Fitting an antibody Fv to a helical face of 4a-hydroxytetrahydrobiopterin dehydratase

A helical surface rich in alanine gives a binder little to grip. On this bacterial 4a-hydroxytetrahydrobiopterin dehydratase, small methyl groups lie among valine and leucine side chains, with arginines and acidic residues close by. The chemical problem is to cover the nonpolar surface without stripping water from charges that are then left with no partner.

Target sequence: MAWDQTPERWVREFQFDDFRAAMAFLNRVADVAEELGHHPEIFNVYGRVRLTLTTHDAGNVVTEKDHRLAAAIDALLED

Starting Fv: VH: QVQLVQSGAEVKKPGASVKVSCKAFGYTLEIKIIHWVRQAPGQGLEWVGWIFLEIDLANYAQKFQGRVTMTRDTSISTAYMELSRLRSDDTAVYYCARLAFSNAENNIWGQGTMVTVSS VL: DIQMTQSPSSVSASVGDRVTIACRASESISNYLNWYQQRPGKAPQLLIYAASKLQSGVPSRFSGSGSGTDFTLTINSLQPEDFATYYCQQSLYLPFTFGGGTKLEIK

Co-folded model of the target and the binder:
């Protein structure tokens, strides 16, 4: 499923088999986010995850930082 | 078939650096992440780190942080791993590989590069 | 890091035998467990993924089972080409971690 894109935010939902798999994915996202210096909004309940990307200090709009973060997150899923 | 082909064996002295290359050949899976794994003689496998090919992003196992650098050149479909300040216990075969997190698809391994560190 | 404990470390067996190799994870990894075969001087090759699914081209005499922390690789009716070292690997958490290996030798 691709990112749901607006100028203000990109949103993507993910479904994992269980909570452990969701948390393992989120830990990989956290590692990427720390390295890039840019972080998503994270929602998680059991195996369900929703990531929302925006740049808060740019006035809550999508920037190049969000594009880079989205590309990294997509790579984590495709591998 | 996709193949990962690595540079040849290296012999190094303690304190030196080594840079191993890993080139992707063939069609067709878009490889987005390359992992590096090493195997000391007669021993098991140890994950070194990973690099994203489409964005310039790499992460390393804590044990190697500060001594390993992974880079890539997408124009020639090649990933690199450089390990510095070599010690004798860095002697190992170094593999590049595509390793899936999902429960699908091929793991693809390079043939390995023997790095020997001896005085 | 997830510790992967593999047993036995070596097995001596004959062609036609049934061999079972065990792998235990230090915490649950659901079904995110791979098995590899490694011949001397060669890179590991994937046999089993998702604990029980055969990689394309792998003979049906290989099977995997287990979930959570305890996993098993079984080879039914051993063939000459099966004499190699076998590794389990968890694929859920980074760093990826591997069992210590099981060397399968001809008796």
């Amino acid at each position: 499923m691709a990112w749901d894109q607006t100028p203000e935010r990109w949103v993507r939902e993910f479904q994992f088999d269980d909570f452990r798999a969701a948390m393992a994915f989120l830990n990989r996202v956290a590692d990427v986010a720390e390295e890039l210096g840019h972080h998503p909004e994270i929602f998680n309940v059991y195996g369900r995850v929703r990531l929302t990307l925006t740049t808060h200090d740019a006035g809550n709009v999508v920037t190049e930082k969000d594009h880079r973060l989205a590309a990294a997150i997509d790579a984590l899923l495709e591998d | 078939q996709v193949q990962l082909v690595q540079s040849g064996a290296e012999v190094k002295k303690p304190g030196a650096s080594v840079k191993v290359s890993c080139k992707a050949f063939g069609y067709t899976l878009e490889i987005k992440i390359i992992h590096w794994v090493r195997q000391a003689p007669g021993q098991g496998l140890e994950w070194v780190g990973w690099i994203f090919l489409e964005i310039d992003l790499a992460n390393y196992a804590q044990k190697f942080q500060g001594r390993v650098t992974m880079t890539r050149d997408t124009s020639i479909s090649t990933a690199y791993m450089e390990l510095s300040r070599l010690r004798s216990d860095d002697t190992a075969v170094y593999y590049c590989a595509r390793l899936a997190f999902s429960n699908a698809e091929n793991n693809i391994w390079g043939q390995g590069t023997m790095v020997t560190v001896s005085s | 890091d997830i510790q992967m404990t593999q047993s036995p470390s070596s097995v001596s067996a004959s062609v036609g035998d049934r061999v079972t190799i065990a792998c235990r994870a230090s915490e649950s990894i659901s079904n995110y467990l791979n098995w590899y075969q490694q011949r001397p001087g060669k890179a590991p090759q994937l046999l089993i993924y998702a604990a029980s699914k055969l990689q394309s081209g792998v003979p049906s005499r290989f099977s995997g089972s287990g979930s959570g922390t305890d996993f098993t690789l079984t080879i039914n009716s051993l063939q000459p080409e099966d004499f190699a070292t076998y590794y389990c690997q968890q694929s859920l958490y980074l760093p990826f971690t591997f069992g210590g290996g099981t060397k399968l030798e001809i008796k």

Binding was never measured, and all structures and outcomes here are computed predictions. Residues are numbered sequentially along each chain, not by an antibody scheme, and binder residues are marked VH or VL.

The starting design was the first parent sequence. Its VH Ile33, Trp50, Phe52, Ile55 and Leu57 covered a patch around target Val32, Ala72, Ala75 and Leu76, while VH Lys32 and Arg98 paired with the target's acidic C-terminal end. VL lay along the target helix from Arg20 to Arg28.

Variant 1. With tyrosine in place of VL Leu94, computed binding went down sharply. The leucine, in CDR-L3, had rested against target Arg28, whose long side chain offers a nonpolar stem beneath its charge. A rigid phenol may not have fitted there, but the variant could not be placed reliably on the target, so its new contacts are unknown.

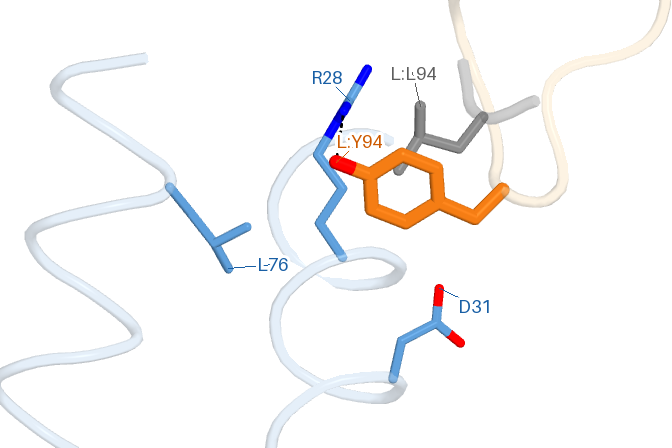
Tyrosine in place of VL Leu94 near target Arg28, Asp31 and Leu76, with the old side chain gray, the new one orange and the target's residues blue. In every panel, a dashed line is a polar contact in that particular model; the text counts only contacts that most of the models share.

Variant 2. Leucine in place of VH Lys32 gave a variant predicted to bind far worse. This CDR-H1 lysine had touched target Ala75 and formed a salt bridge with target Glu78. Leucine offers hydrocarbon but no charge, so losing the ion pair is a plausible cause, although no dependable complex emerged to show it.

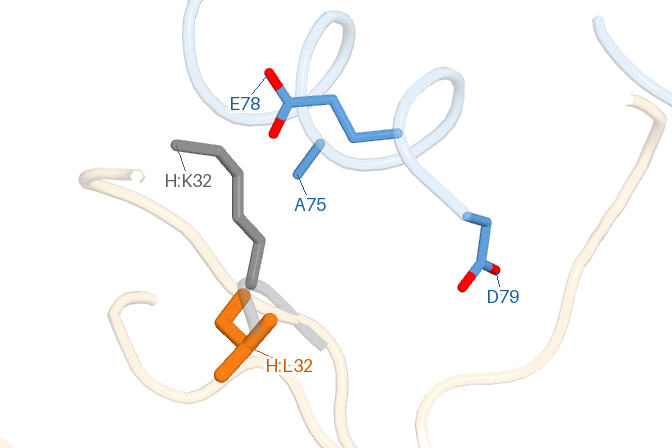
Leucine in place of VH Lys32, with target Ala75, Glu78 and Asp79.

Variant 3. Leucine in place of VH Phe52, proline in place of VH Arg98 and arginine in place of VL Ser28 together lowered computed binding greatly. VH Phe52 had spanned target Val32, Ala72, Ala75 and Leu76, VH Arg98 had paired with target Asp79, and VL Ser28 had touched target Arg20. The new binding geometry was uncertain. A smaller hydrophobic side chain, a missing salt bridge and neighbouring positive charges could each have contributed.

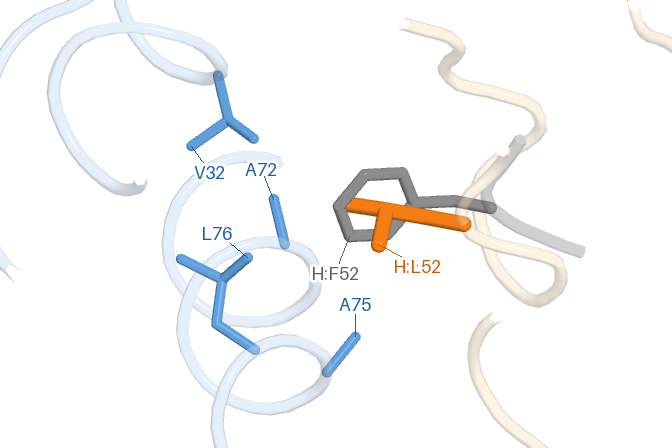
Leucine in place of VH Phe52, with target Val32, Ala72, Ala75 and Leu76.

Variant 4. Tyrosine in place of VH Phe52 came with glutamate in place of VL Ser28 and methionine in place of VL Tyr93, and predicted binding was much worse. The mutations added a hydroxyl to a ring that had faced nonpolar residues, put an acid at the position beside target Arg20, and removed the ring that had covered target Ala24. Burying an unpaired hydroxyl is costly, but without a trustworthy structure that is only one possible explanation.

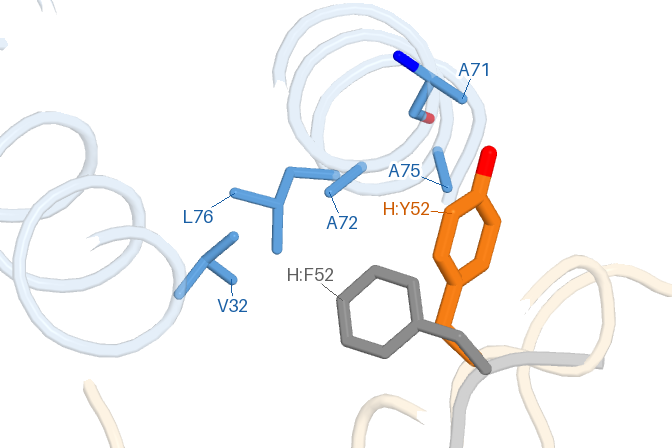
Tyrosine in place of VH Phe52, overlaid on the parent's pose near target Val32, Ala72, Ala75 and Leu76.

Variant 5. Phenylalanine in place of VH Ile33 and isoleucine in place of VH Leu57 sent computed binding steeply down. VH Ile33 had met target Ala75, Leu76 and Asp79, with a backbone hydrogen bond to the last, while VH Leu57 had lain against target Val32, Glu35 and Leu36. Both replacements were nonpolar, which suggests that preserving hydrophobicity was not enough. The complex was too uncertain to show which mutation mattered.

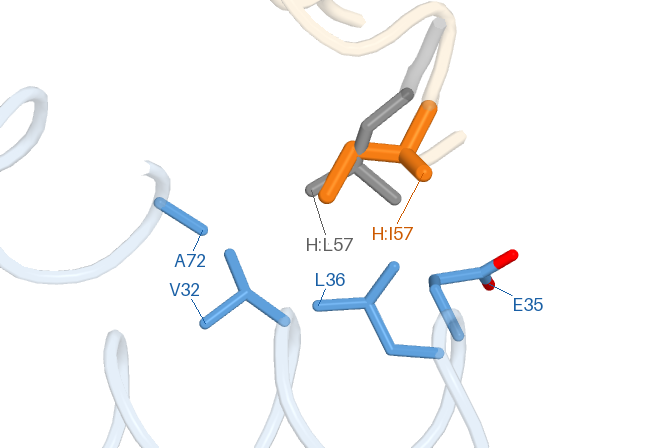
Isoleucine in place of VH Leu57, with target Val32, Glu35, Leu36 and Ala72.

Variant 6. A variant with phenylalanine in place of VH Leu57, asparagine in place of VL Tyr32 and valine in place of VL Leu92 was predicted to bind far worse. In the parent sequence, VL Tyr32 had covered target Ala21, and VL Leu92 had covered target Ala24 while its backbone bonded to target Arg28. Shorter side chains may have fallen short of these alanines, or the new VH ring may have crowded target Val32 and Leu36. No reliable arrangement was found to distinguish these possibilities.

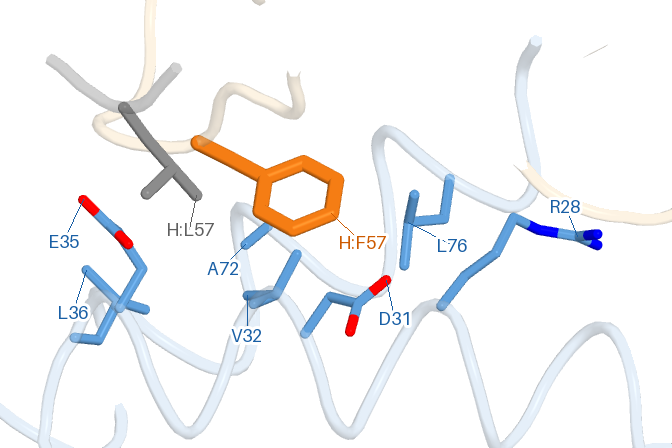
Phenylalanine in place of VH Leu57, superimposed on the parent's pose beside target Val32, Glu35 and Leu36.

Variant 7. With glutamate in place of VH Trp50 and aspartate in place of VH Phe101, computed binding fell a long way. The two rings had leaned on target Leu76 and Arg28, respectively. An aspartate could in principle pair with that arginine, but no convincing complex formed. Trading broad aromatic surfaces for carboxylates probably sacrificed packing and added a cost for shedding water.

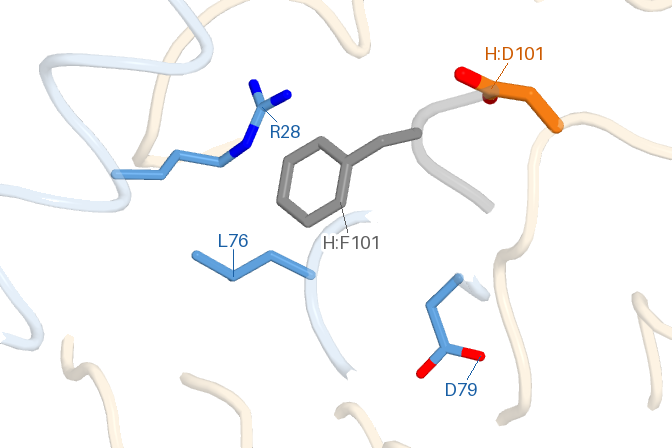
Aspartate in place of VH Phe101, laid onto the parent's pose with target Arg28, Leu76 and Asp79.

Variant 8. Tyrosine in place of VH Lys32 made predicted binding much worse. The variant's position on the target was unresolved, but tyrosine cannot reproduce the salt bridge to target Glu78. Since an aliphatic and an aromatic replacement fared alike, the lysine's charge or flexibility seems to have mattered in this parent sequence.

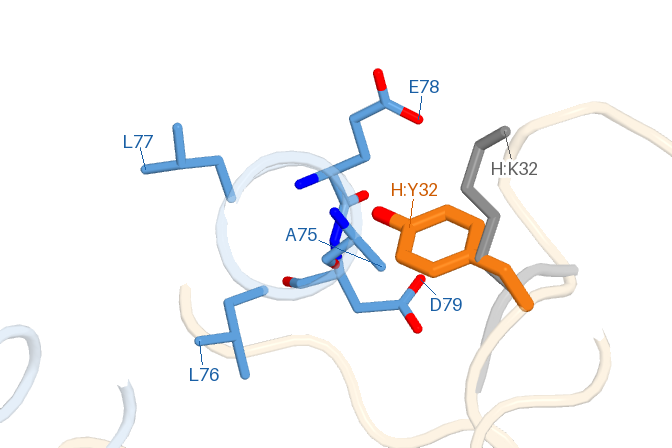
Tyrosine in place of VH Lys32, overlaid on the parent's pose alongside target Ala75 through Asp79.

Variant 9. Proline in place of VH Leu53, isoleucine in place of VH Leu57 and leucine in place of VH Ser102 raised computed binding. The serine had made no lasting contact, whereas VH Leu102 reached from CDR-H3 to target Phe16 and Ala21. VH Ile57 kept the leucine's partners, and VH position 53 had no stable contact before or after. Elsewhere, VH Phe101 gained target Ala24 and Phe25 and VH Trp50 gained target Arg28, while VH Lys32 left target Ala75 and VL Ser28 left target Arg20. Wider nonpolar coverage is a likely explanation, although the proline may also have helped by stiffening CDR-H2. All three mutations passed into the new parent sequence.

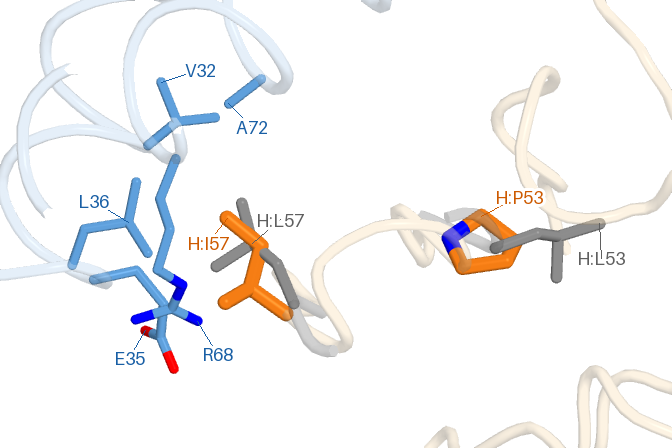
Isoleucine in place of VH Leu57 and proline in place of VH Leu53, with target Val32, Glu35, Leu36, Arg68 and Ala72.

Variant 10. With tryptophan in place of VH Ile55, glutamine in place of VL Ser30 and arginine in place of VL Tyr32, the Fv was predicted to bind far worse. VH Ile55 had touched target Ala72 and made a backbone hydrogen bond to target Arg68. Both VL residues had hydrogen-bonded to target Asp18, and the tyrosine had also covered target Ala21. The longer replacements may have overshot these partners, though their placement could not be established.

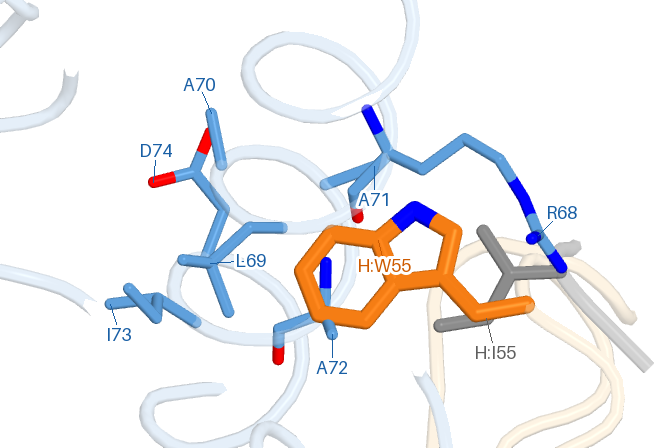
Tryptophan in place of VH Ile55, superimposed on the parent's pose along target Arg68 through Asp74.

Variant 11. Threonine in place of VH Lys32, glutamine in place of VH Phe101 and arginine in place of VL Tyr32 brought a large drop in computed binding. In this parent sequence, VH Phe101 had sat among target Ala24, Phe25, Arg28 and Leu77, a largely nonpolar setting that probably suits an amide poorly. The side chains contacting target Glu78 and Asp18 changed too, and no credible structure was available to separate the effects.

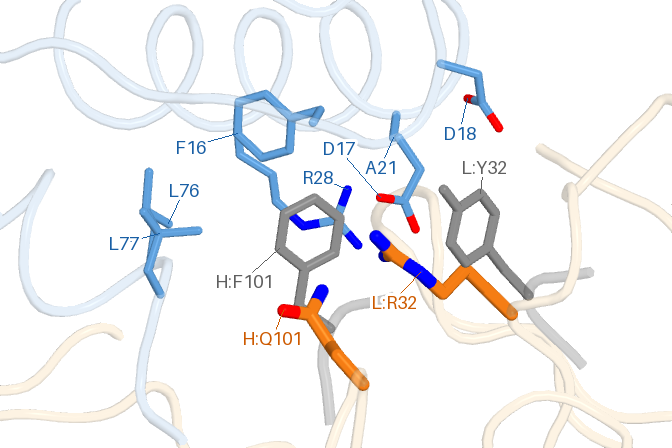
Glutamine in place of VH Phe101 and arginine in place of VL Tyr32, laid onto the parent's pose with target Asp18, Ala21, Arg28 and Leu77.

Variant 12. Tyrosine in place of VH Trp50 was paired with tryptophan in place of VH Ile57, and computed binding went down. VH Tyr50 lost the old contacts with target Arg28 and Leu76. VH Trp57 kept target Glu35 but exchanged target Val32 and Leu36 for Asp31. Packing of VH Ile33 and Ile55 on target Ala75 and Ala72 also disappeared. New contacts from VH Glu54 to target Ala71 and VH Asn103 to target Asp17 apparently did not repay these hydrophobic losses.

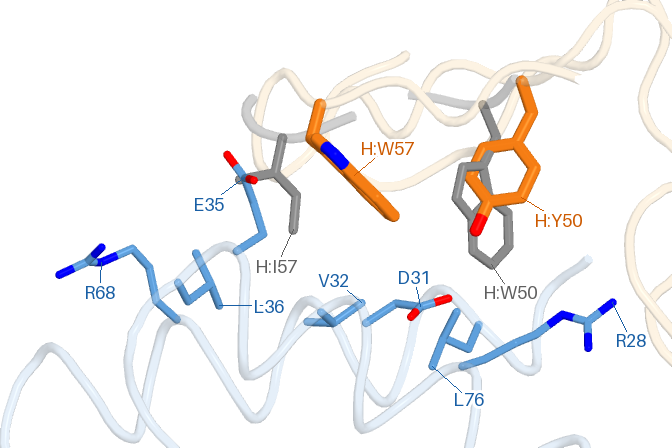
Tryptophan in place of VH Ile57 and tyrosine in place of VH Trp50, with target Arg28, Asp31, Val32, Glu35, Leu36 and Leu76.

Variant 13. Phenylalanine in place of VL Tyr32 left the Fv predicted to bind worse. The ring still covered target Ala21, but the hydrogen bond to target Asp18 was gone. VH Phe101 also lost target Leu77, and VH Leu102 lost target Phe16 and Ala21, while several VH contacts appeared at target Asp79. Because only a hydroxyl was removed, that group seems to have helped hold the surrounding interface in register.

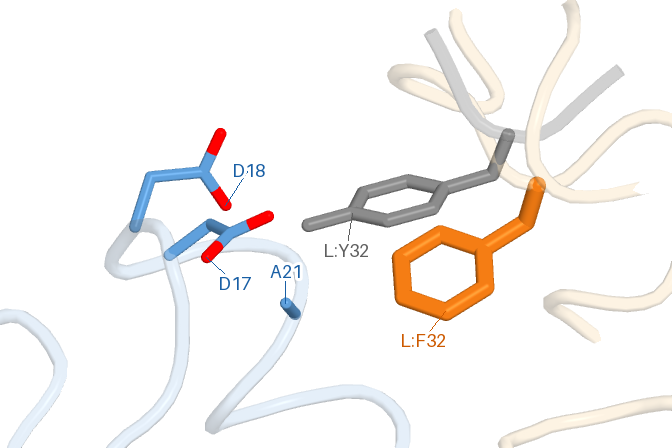
Phenylalanine in place of VL Tyr32, with target Asp17, Asp18 and Ala21.

Variant 14. With tyrosine in place of VH Ile33, computed binding went up. The isoleucine had contacted target Ala75 and Leu76 and made a backbone hydrogen bond to target Glu78. Tyrosine kept the packing and bonded instead to the backbone of target Ala72. VH Phe52 gave up target Val32 and Leu76 for Ala71, and VH Ile55 left target Ala72. Alanine leaves the helix backbone relatively accessible, so the new hydrogen bond may explain the gain. The phenylalanine of variant 5 lacked the hydroxyl, although it came with another mutation and a different parent. VH Tyr33 joined the parent sequence.

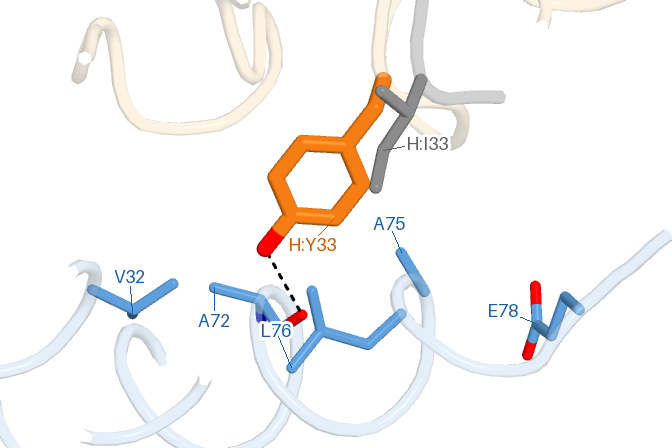
Tyrosine in place of VH Ile33, with target Val32, Ala72, Ala75, Leu76 and Glu78.

Variant 15. Leucine in place of VH Ile55 and asparagine in place of VL Tyr93 produced a variant predicted to bind better. VH Leu55 met target Leu36 and Arg68, just as the isoleucine had. VL Asn93 only grazed target Ala24 and Arg28, whereas the tyrosine had rested on that alanine. These contacts do not explain the gain, and neither mutation was tested alone. Both were carried forward into the parent sequence.

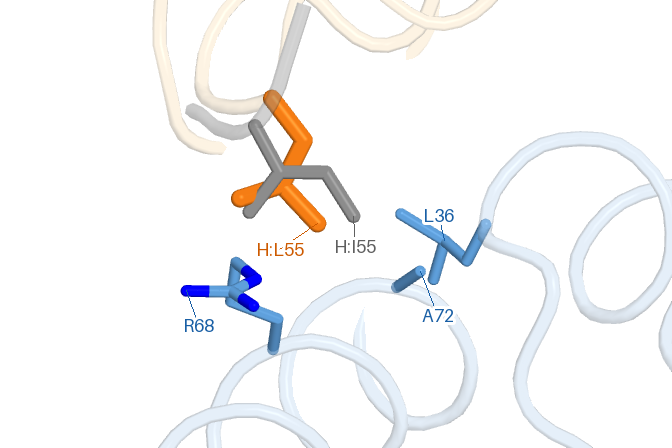
Leucine in place of VH Ile55, with target Leu36, Arg68 and Ala72.

Variant 16. Threonine in place of VH Ala58, together with arginine in place of both VH Asn103 and VH Asn106, reduced computed binding. VH position 58 brushed target Glu35 before and after. Neither arginine found a stable partner on the target, and the faint contact of VH Asn106 with target Glu78 and Asp79 was lost. Extra positive charge thus yielded no salt bridge, though the contacts say little about why the prediction worsened.

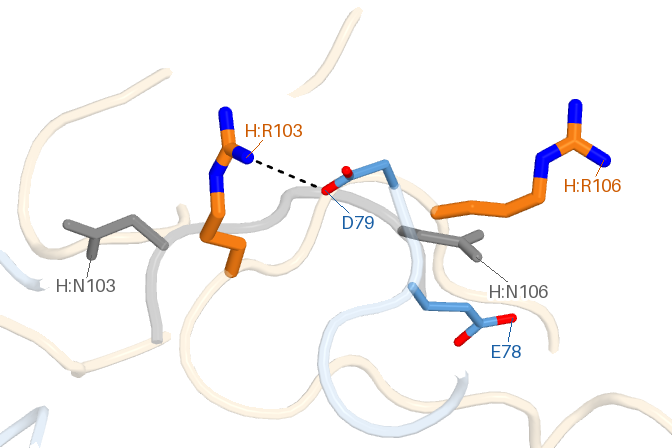
Arginine in place of VH Asn103 and of VH Asn106, with target Glu78 and Asp79.

Variant 17. With leucine in place of VH Phe52, arginine in place of VH Asn103 and glycine in place of VL Ser91, computed binding fell steeply. VH Phe52 had covered target Ala71, Ala72 and Ala75, but leucine reached only the middle one. VL Gly91 lost the serine's marginal contact with target Arg28. VH Trp50 traded target Arg28 and Leu76 for Val32, and VH Leu55 traded target Leu36 for Ala72. VH Arg103 did reach target Glu78 and Asp79, with a hydrogen bond between backbones at the latter, but this apparently could not offset the disturbed packing.

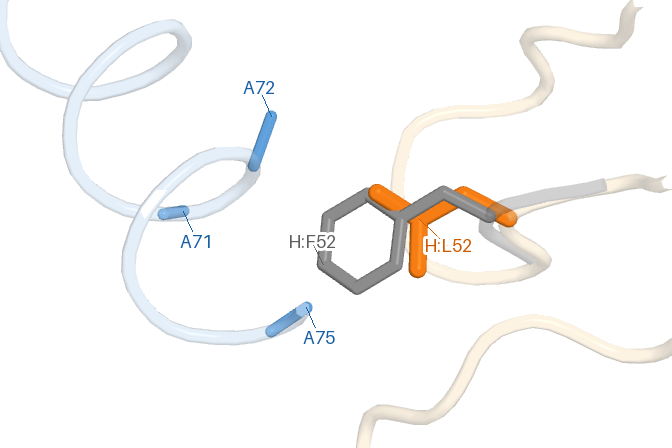
Leucine in place of VH Phe52, with target Ala71, Ala72 and Ala75.

The best design overall was variant 15, which had a confidently modelled interface and was predicted to bind far better than the start. Its mutations gave it VH Tyr33, Pro53, Leu55, Ile57 and Leu102, and VL Asn93.

Final Fv: VH: QVQLVQSGAEVKKPGASVKVSCKAFGYTLEIKYIHWVRQAPGQGLEWVGWIFPELDIANYAQKFQGRVTMTRDTSISTAYMELSRLRSDDTAVYYCARLAFLNAENNIWGQGTMVTVSS VL: DIQMTQSPSSVSASVGDRVTIACRASESISNYLNWYQQRPGKAPQLLIYAASKLQSGVPSRFSGSGSGTDFTLTINSLQPEDFATYYCQQSLNLPFTFGGGTKLEIK

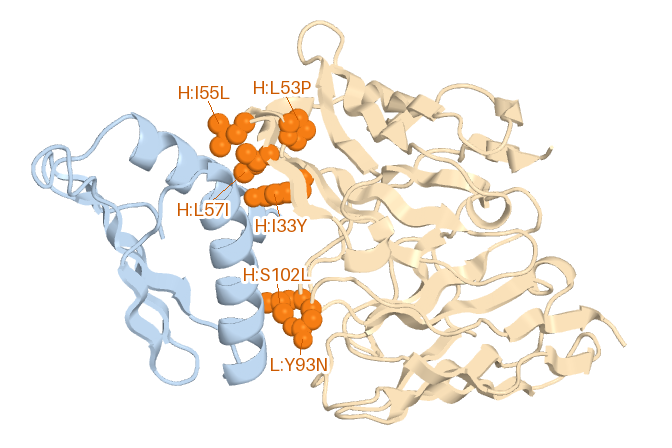
The whole final complex, with the target pale blue, the binder pale orange and the side chains that differ from the start shown as orange spheres.

For this target, the predictions favor aromatic rings over the alanine-rich helix, with aliphatic side chains alongside. VH Phe52 covers target Ala71, Ala72 and Ala75, VH Tyr33 combines packing with a hydrogen bond to the helix backbone, and VH Trp50 bridges target Arg28 and Leu76. Branched aliphatic residues at VH 55 and 57 suit the surface around target Leu36. In CDR-H3, VH Phe101 and Leu102 extend the nonpolar cover to target Phe16, Ala21, Ala24, Phe25 and Leu77. Apart from VH Tyr33, these preferences are inferred from mutations made in combination.

Single mutations support keeping tyrosine at VL 32 for target Asp18, leucine at VL 94 against target Arg28 and, at least in the starting design, lysine at VH 32 near target Glu78. The final model also has a salt bridge from VH Arg98 to target Glu78, a hydrogen bond from VL Ser30 to target Asp18, and VL Leu92 against target Arg20 and Ala24. The predictions disfavor variants that shrink the central rings or swap them for polar groups, put aromatic bulk at VH 55, VH 57 or VL 94, or add arginines to CDR-H3 near the target's acidic end.